# Mutating a minibinder against Moraxella bovis fimbrial protein Q

The binder covers the long N-terminal helix of fimbrial protein Q from Moraxella bovis. This surface is mostly isoleucine, leucine and alanine, with a phenylalanine and a glutamate at one end and tyrosines and charged residues at the other.

Target sequence: FTLIELMIVIAIIGILAAIALPAYQDYISKSQTTRVVGELAAGKTAVDAALFEGKTPKLGKAANDTEEDIGLTTTGGTARSNLMSSVNIGGGAFATGAGTLEATLGNRANKDIAGAVITQSRDAEGVWTCTINGSAAPGWKSKFVPTGCKE

The 81-residue binder lays two helices and part of their connecting loop along this surface.

Starting sequence: SSEEDKRELRRLRREAIYLMAILPKWQGDDDREFLRGFAGVPGELKEPVTDEVVPRALDRAFEVMEEMTALTIKIIAEELQ

Backbone model:
Amino acid sequence: FTLIELMIVIAIIGILAAIALPAYQDYISKSQTTRVVGELAAGKTAVDAALFEGKTPKLGKAANDTEEDIGLTTTGGTARSNLMSSVNIGGGAFATGAGTLEATLGNRANKDIAGAVITQSRDAEGVWTCTINGSAAPGWKSKFVPTGCKE
Amino acid sequence: SSEEDKRELRRLRREAIYLMAILPKWQGDDDREFLRGFAGVPGELKEPVTDEVVPRALDRAFEVMEEMTALTIKIIAEELQ
């Protein structure tokens, strides 16, 4: 081996690292965002089922004759997912069938996406729409938005 | 042997160059595109880089960096004494 050949090898290691590390971070961020959208999909199903039974979907409440816990939080209100810092019901809370499920990314989520808000919105006809607001996430990139959601 | 180590290091170098071609293409709109061109990596691949390929390519990239580093250190140490 010449000195030049060894120097080229070290340069190649450095360039590969400079390419691979950001690619890895982006892959993790996209994968975690996709996983949270999937976790909220279970919540969508629970909301639909509760409304079909004439019950009000709730977070962290024991089920009774009029209310159904949709299972995204503990009874103390803590998000069950290690990728969510919070989960909230909004948008009229499904009182007329319309409402929202909001999950804020955080907890063990990659720092680039922490603070992004994923919103599953249901209209009065039962149609769900997924939107993501990444404005609070310091490293947010539009490519992290999974198929089936929009910004 | 030292010759086996040098041969393996040259093989890993070729693999590293291939990995430098595929990862920036997946990122598409990354400022890293100039690094790919700067390293002399081919601009066009035969196969599309899909989301299925990316985790394997990333795992292999980290393995290649580790192995190349270890072999480089070993070869340098043998050539000094």
């Amino acid at each position: 081996f010449t000195l030049i050949e060894l120097m080229i090898v070290i340069a190649i290691i450095g360039i590969l690292a400079a390419i691979a590390l950001p690619a890895y971070q982006d892959y993790i961020s996209k994968s975690q965002t996709t996983r949270v959208v999937g976790e909220l999909a279970a919540g969508k199903t629970a909301v639909d089922a509760a409304l079909f039974e004439g019950k009000t979907p709730k977070l962290g409440k024991a089920a009774n004759d009029t209310e159904e816990d949709i299972g995204l939080t503990t009874t103390g209100g803590t998000a069950r997912s290690n990728l969510m810092s919070s989960v909230n019901i909004g948008g009229g809370a499904f009182a007329t069938g319309a409402g929202t499920l909001e999950a804020t990314l955080g907890n063990r989520a990659n720092k680039d996406i922490a603070g992004a808000v994923i919103t599953q919105s249901r209209d009065a006809e039962g149609v769900w729409t997924c939107t993501i607001n990444g404005s609070a996430a310091p490293g947010w990139k539009s490519k992290f938005v999974p198929t089936g959601c929009k910004e | 042997s030292s010759e086996e180590d040098k041969r393996e290091l040259r093989r890993l170098r070729r693999e590293a160059i291939y990995l430098m071609a595929i990862l920036p293409k997946w990122q598409g709109d990354d400022d890293r595109e100039f690094l790919r061109g700067f390293a002399g990596v081919p601009g066009e691949l035969k196969e599309p880089v899909t989301d299925e390929v990316v985790p394997r390519a990333l795992d292999r990239a980290f393995e290649v960096m580790e192995e190349m580093t270890a072999l480089t250190i070993k070869i340098i140490a043998e050539e000094l004494q």

Every structure and outcome here is a computed prediction, with no laboratory measurement behind it. Each design is made from, and compared with, the parent sequence, meaning the best so far. Residues belong to the binder unless marked as the target's.

## Design 1: Leu23→Arg + Arg32→Val

Compared with the parent sequence, Leu23→Arg + Arg32→Val produces looser predicted binding. In the first helix, Leu23 rests against target Ala20 and Ala23, whereas arginine moves to target Ile19. In the loop, valine loses Arg32's contact with target Pro22. A charge on this nonpolar patch is a plausible cost, though either mutation could be responsible.

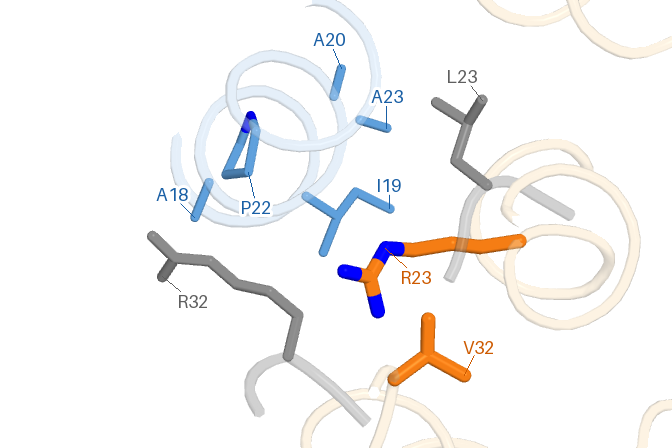
Leu23→Arg + Arg32→Val near target Ile19, Ala20, Pro22 and Ala23, with old side chains gray, new ones orange and target residues blue. These views use one predicted model apiece and draw its polar contacts as dashes; some don't hold up in repeat predictions, and the text doesn't count them.

## Design 2: Leu58→Ile

Leu58→Ile seems to leave predicted affinity intact. From the second helix, isoleucine keeps leucine's contacts with target Ala23, Tyr24 and Tyr27 but misses target Ala20. Elsewhere, Arg10's salt bridge to target Glu5 disappears without evident cost.

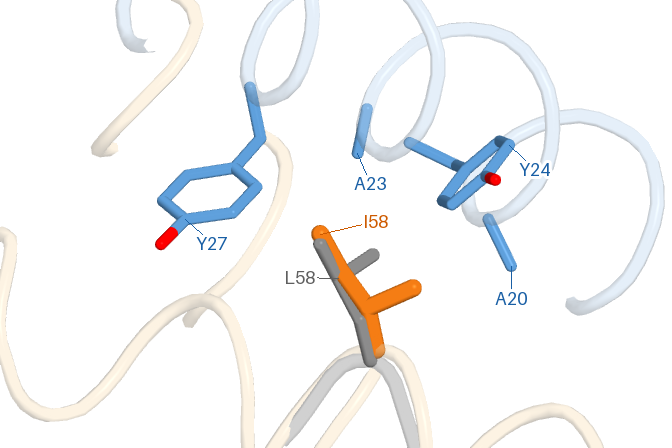
Leu58→Ile beside target Ala20, Ala23, Tyr24 and Tyr27.

## Design 3: Leu19→Ile + Leu58→Val

With Leu19→Ile + Leu58→Val, modelled binding comes out about equal to the parent's. Position 19, in the first helix, goes from grazing target Leu16 to resting on it, while the shorter Val58 reaches only target Tyr24. The gain may offset the loss, or neither may matter much.

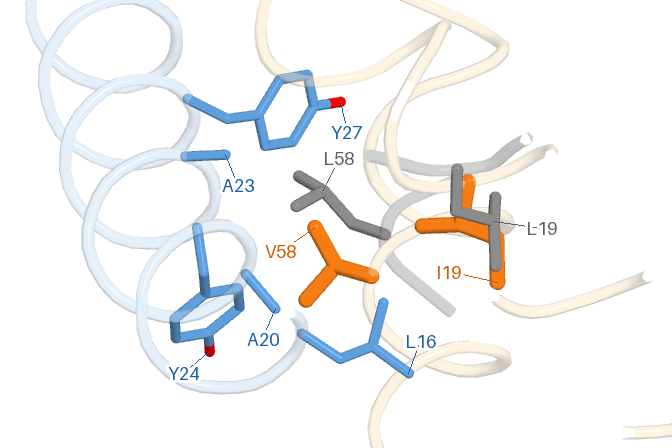
Leu19→Ile + Leu58→Val with target Leu16, Ala20, Ala23, Tyr24 and Tyr27.

## Design 4: Pro24→Phe

Per the model, Pro24→Phe probably boosts affinity. The contacts do not explain this, since phenylalanine only brushes target Ile19, where proline sits snugly. Proline lacks a backbone amide hydrogen, so replacing it may steady the first helix. This design becomes the parent sequence.

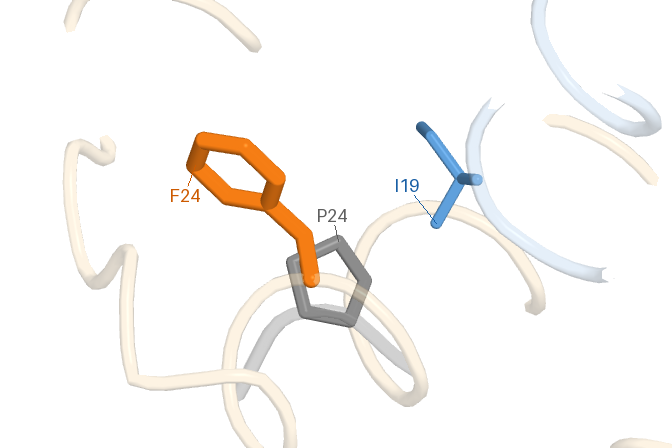
Pro24→Phe beside target Ile19.

## Design 5: Met20→Gly + Leu58→Ile

The Met20→Gly + Leu58→Ile variant shows essentially unchanged predicted binding. Met20, in the first helix, spans target Ile12, Ile15, Leu16 and Ile19, and glycine surrenders nearly all of this. Ile58 again misses target Ala20. A new contact between Ile17 and target Ile12 may partly compensate.

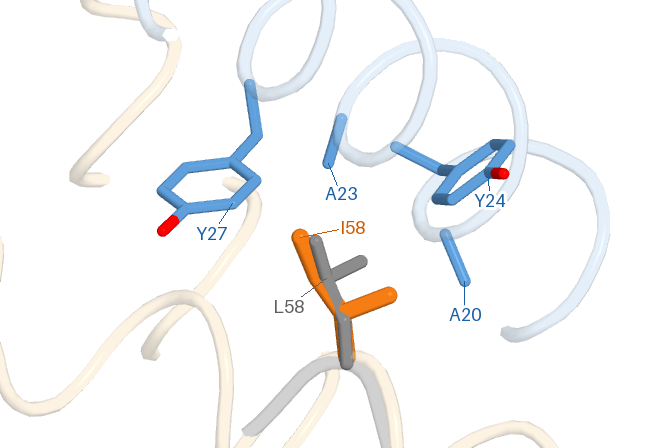
Leu58→Ile among target Ala20, Ala23, Tyr24 and Tyr27.

## Design 6: Met20→Gln + Glu79→Ala

Relative to the parent, Met20→Gln + Glu79→Ala gives looser computed binding. Glutamine keeps most of methionine's packing and hydrogen bonds to the backbone of target Ile12. Near the binder's C-terminus, Ala79 loses a faint touch on target Phe1. Burying an amide among aliphatic side chains may cost more than the hydrogen bond repays.

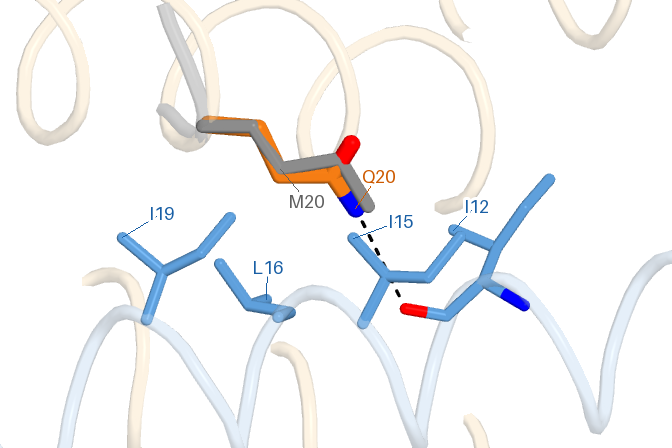
Met20→Gln with target Ile12, Ile15, Leu16 and Ile19.

## Design 7: Lys6→Ser + Phe62→Met

Lys6→Ser + Phe62→Met appears to diminish predicted affinity. Early in the first helix, serine still meets target Phe1, as lysine does. In the second, the Phe62 ring covers target Ala20 and Leu21, while the flexible methionine finds no lasting partner. Losing the ring is the likelier cause, though it is not tested alone.

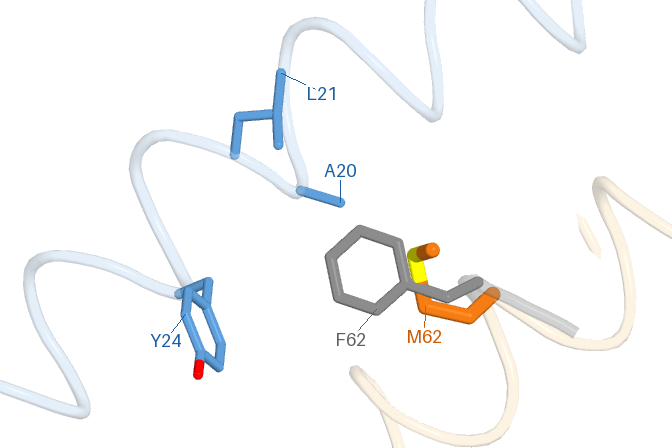
Phe62→Met near target Ala20, Leu21 and Tyr24.

## Design 8: Arg10→Leu + Arg13→Trp

With Arg10→Leu + Arg13→Trp, predicted binding comes out weaker than the parent's. Both sit in the first helix. Leu10 gives up contact with target Phe1 and the salt bridge to target Glu5, while Trp13 keeps arginine's contact with target Ile12. Design 2 loses that bridge harmlessly, so tryptophan's bulk or the removal of both positive charges may contribute.

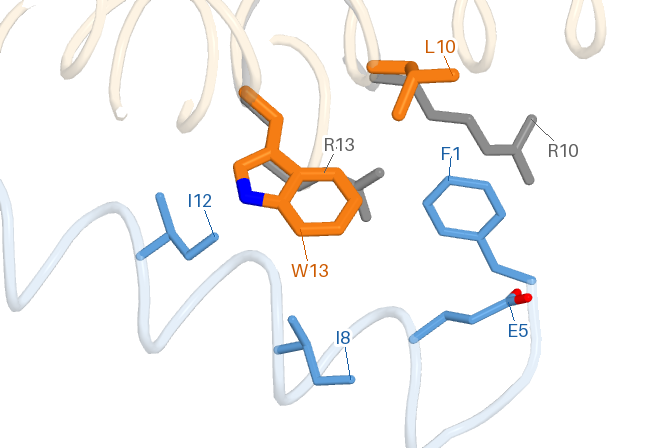
Arg10→Leu + Arg13→Trp near target Phe1, Glu5, Ile8 and Ile12.

## Design 9: Leu23→Gln + Ala77→Lys

According to the model, Leu23→Gln + Ala77→Lys probably lowers affinity sharply. Position 77, in the second helix, stays off the interface. Gln23 leaves target Ala20 and Ala23 for target Ile19, and nearby Gln27 loses its hydrogen bond to target Asp26. Together with design 1, this suggests that polar groups suit position 23 poorly.

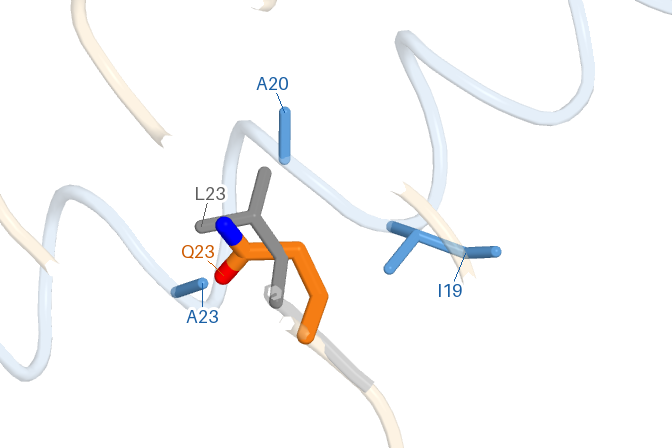
Leu23→Gln beside target Ile19, Ala20 and Ala23.

## Design 10: Phe24→Leu + Pro55→Arg

The Phe24→Leu + Pro55→Arg variant shows improved predicted binding. Leucine settles onto target Ile19, which phenylalanine only skims, and arginine inherits proline's contact with target Tyr27. Closer aliphatic packing could help, as could removing a proline from the second helix. Both mutations are carried forward.

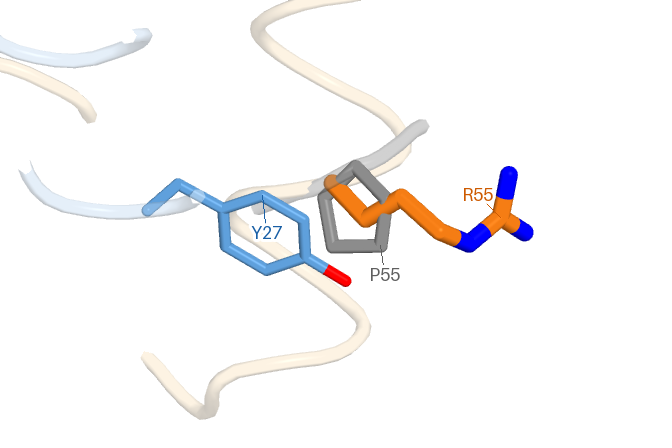
Pro55→Arg beside target Tyr27.

## Design 11: Met20→Ile + Glu79→Ala

Against the new parent, Met20→Ile + Glu79→Ala produces equivalent modelled binding. Ile20 holds target Ile15, Leu16 and Ile19, leaving target Ile12 to Ile17. Ala79 again loses its light touch on target Phe1, and its tolerance here points toward glutamine as the liability in design 6.

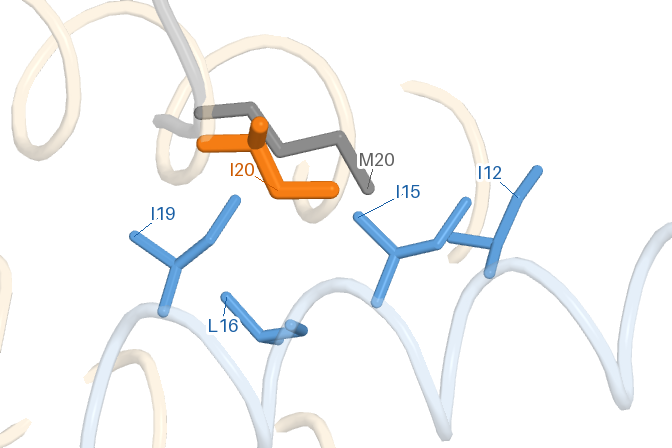
Met20→Ile among target Ile12, Ile15, Leu16 and Ile19.

## Design 12: Arg13→Ala + Leu58→Ile

Arg13→Ala + Leu58→Ile seems to preserve computed affinity. Alanine scarcely reaches target Ile12, on which arginine rests, and Ile58 keeps target Ala23, Tyr24 and Tyr27. A long side chain at position 13 looks dispensable.

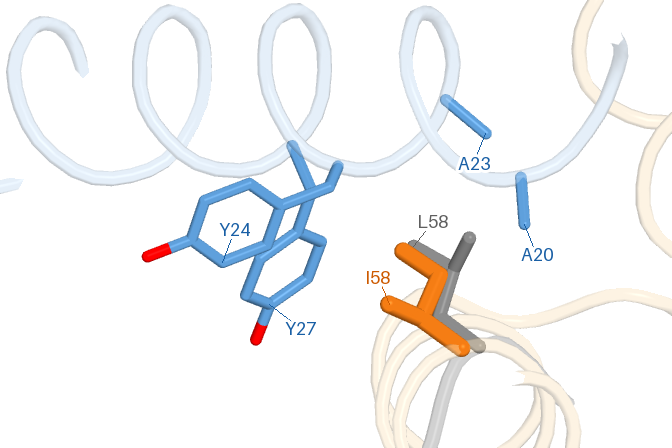
Leu58→Ile facing target Ala20, Ala23, Tyr24 and Tyr27.

## Design 13: Arg55→Phe

With Arg55→Phe, predicted binding comes out slightly weaker than the parent's. Both side chains lie against target Tyr27, so the ring adds no new partner. The distant salt bridge from Arg10 to target Glu5 lapses, but the contacts offer no clear explanation.

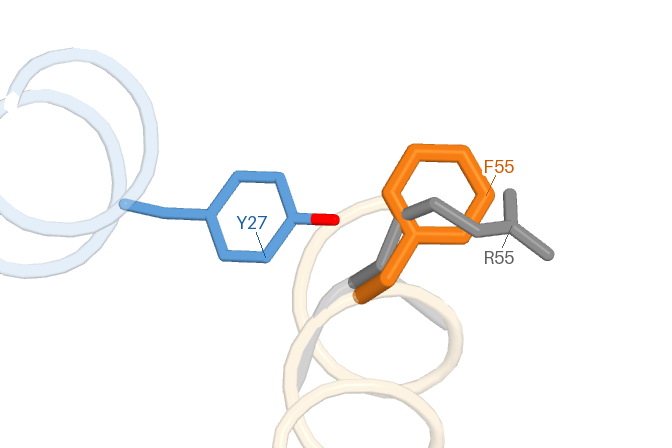
Arg55→Phe next to target Tyr27.

## Design 14: Leu23→Ile + Thr69→Ile

Per the model, Leu23→Ile + Thr69→Ile probably raises affinity. Ile23 keeps target Ile19 and releases target Ala20. In the second helix, Ile69 presses against target Ile13, which threonine hardly reaches. Loop residues Phe34 and Phe38 also gain target Ile19 and Ile12, respectively. Trading a hydroxyl for hydrocarbon plausibly suits this greasy stretch, although neither mutation is isolated. Both join the parent sequence.

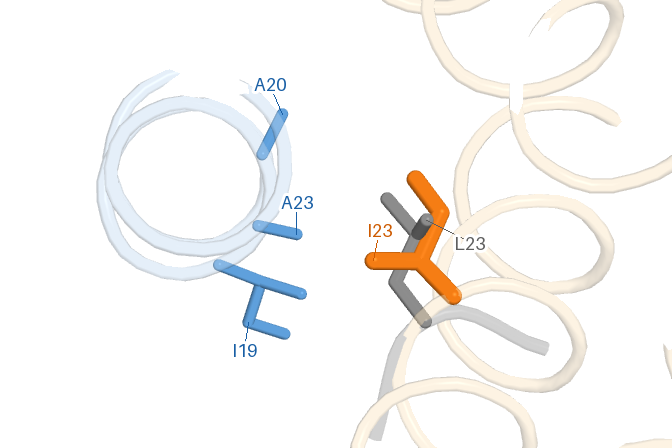
Leu23→Ile with target Ile19, Ala20 and Ala23.

## Design 15: Met20→Thr + Arg55→Ala

The Met20→Thr + Arg55→Ala variant shows about the same predicted binding. Of methionine's partners, threonine retains only target Ile19, while Ile17 and Leu35 pick up target Ile12 and Ile15. Ala55 still meets target Tyr27, suggesting that this position needs no charge.

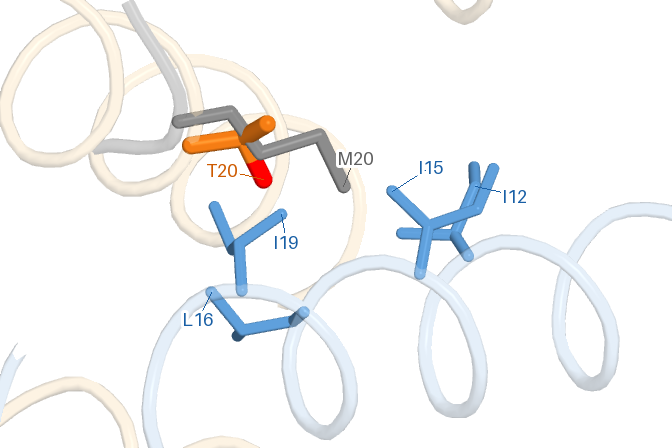
Met20→Thr near target Ile12, Ile15, Leu16 and Ile19.

## Design 16: Arg13→Asn + Phe38→Leu

Compared with the parent, Arg13→Asn + Phe38→Leu yields equivalent computed binding. Asn13 stays on target Ile12, whereas Leu38 loses the ring's contacts with target Ile12 and Ile15. That part of the loop apparently contributes little.

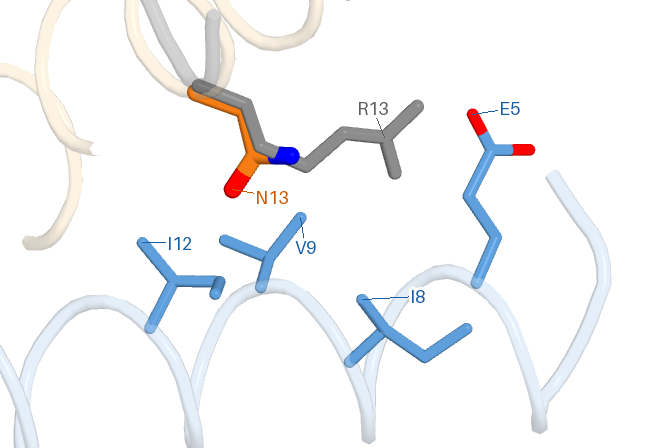
Arg13→Asn near target Glu5, Ile8, Val9 and Ile12.

## Design 17: Leu9→Val

Leu9→Val seems to leave modelled affinity intact. From the first helix, the smaller side chain still reaches target Phe1 and Val9, so leucine's extra length looks unnecessary.

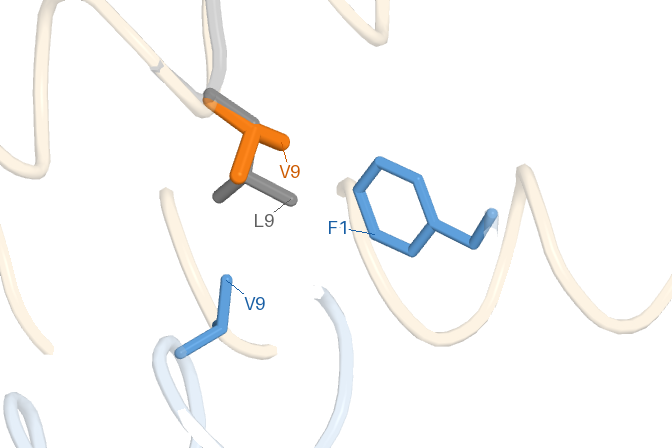
Binder Leu9→Val beside target Phe1 and Val9.

## Design 18: Asp51→Tyr + Glu79→Leu

With Asp51→Tyr + Glu79→Leu, predicted binding comes out weaker than the parent's. Early in the second helix, tyrosine lies against target Tyr27 and Lys30 but cannot replace aspartate's salt bridge to that lysine. Position 79 merely trades a glancing contact with target Phe1 for one with target Leu6. The lost charge pair is the likelier cause.

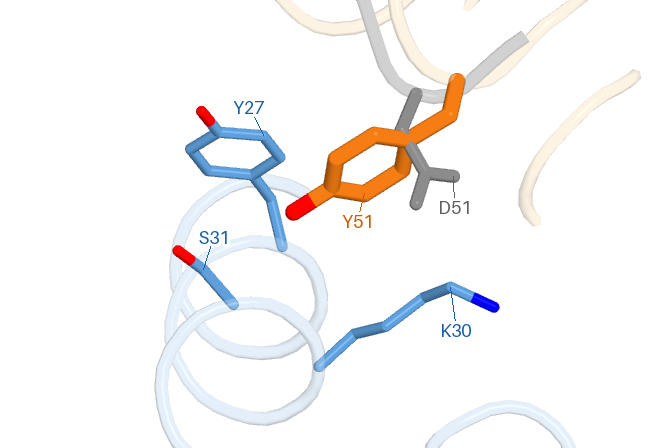
Asp51→Tyr near target Tyr27, Lys30 and Ser31.

## The resulting design

Design 14 is the best overall, with a confidently modelled interface and far better predicted binding than the start. It carries Leu23→Ile + Pro24→Leu + Pro55→Arg + Thr69→Ile.

Final sequence: SSEEDKRELRRLRREAIYLMAIILKWQGDDDREFLRGFAGVPGELKEPVTDEVVRRALDRAFEVMEEMIALTIKIIAEELQ

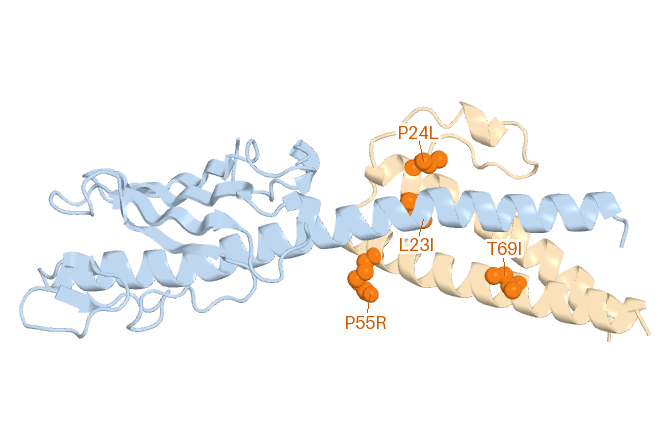
The final complex, with the target pale blue, the binder pale orange and side chains that differ from the start as orange spheres.

## What this target wants from a binder

The predictions favor nonpolar cover along the target helix: aliphatic residues at positions 23 and 24 against target Ile19, isoleucine at 69 against target Ile13, and an aromatic ring at 62 over target Ala20, Leu21 and Tyr24. At the ends they favor complementary charges, with Asp51 facing target Lys30 and, less certainly, Arg10 facing target Glu5. Most of these preferences are inferred from paired mutations. Trp26, Gln27, Met65 and Met68 also line the interface but remain untested.

Extensive contact does not always make a residue essential. Position 20 accepts glycine, threonine or isoleucine, and 58 accepts isoleucine or valine. Positions 9, 13, 38 and 55 also tolerate smaller side chains.

The predictions argue against proline at 24 and, mildly, phenylalanine at 55. They also disfavor designs with glutamine at 20 or with hydrophobic residues replacing both Arg10 and Arg13. Above all, they favor keeping polar and charged side chains away from position 23.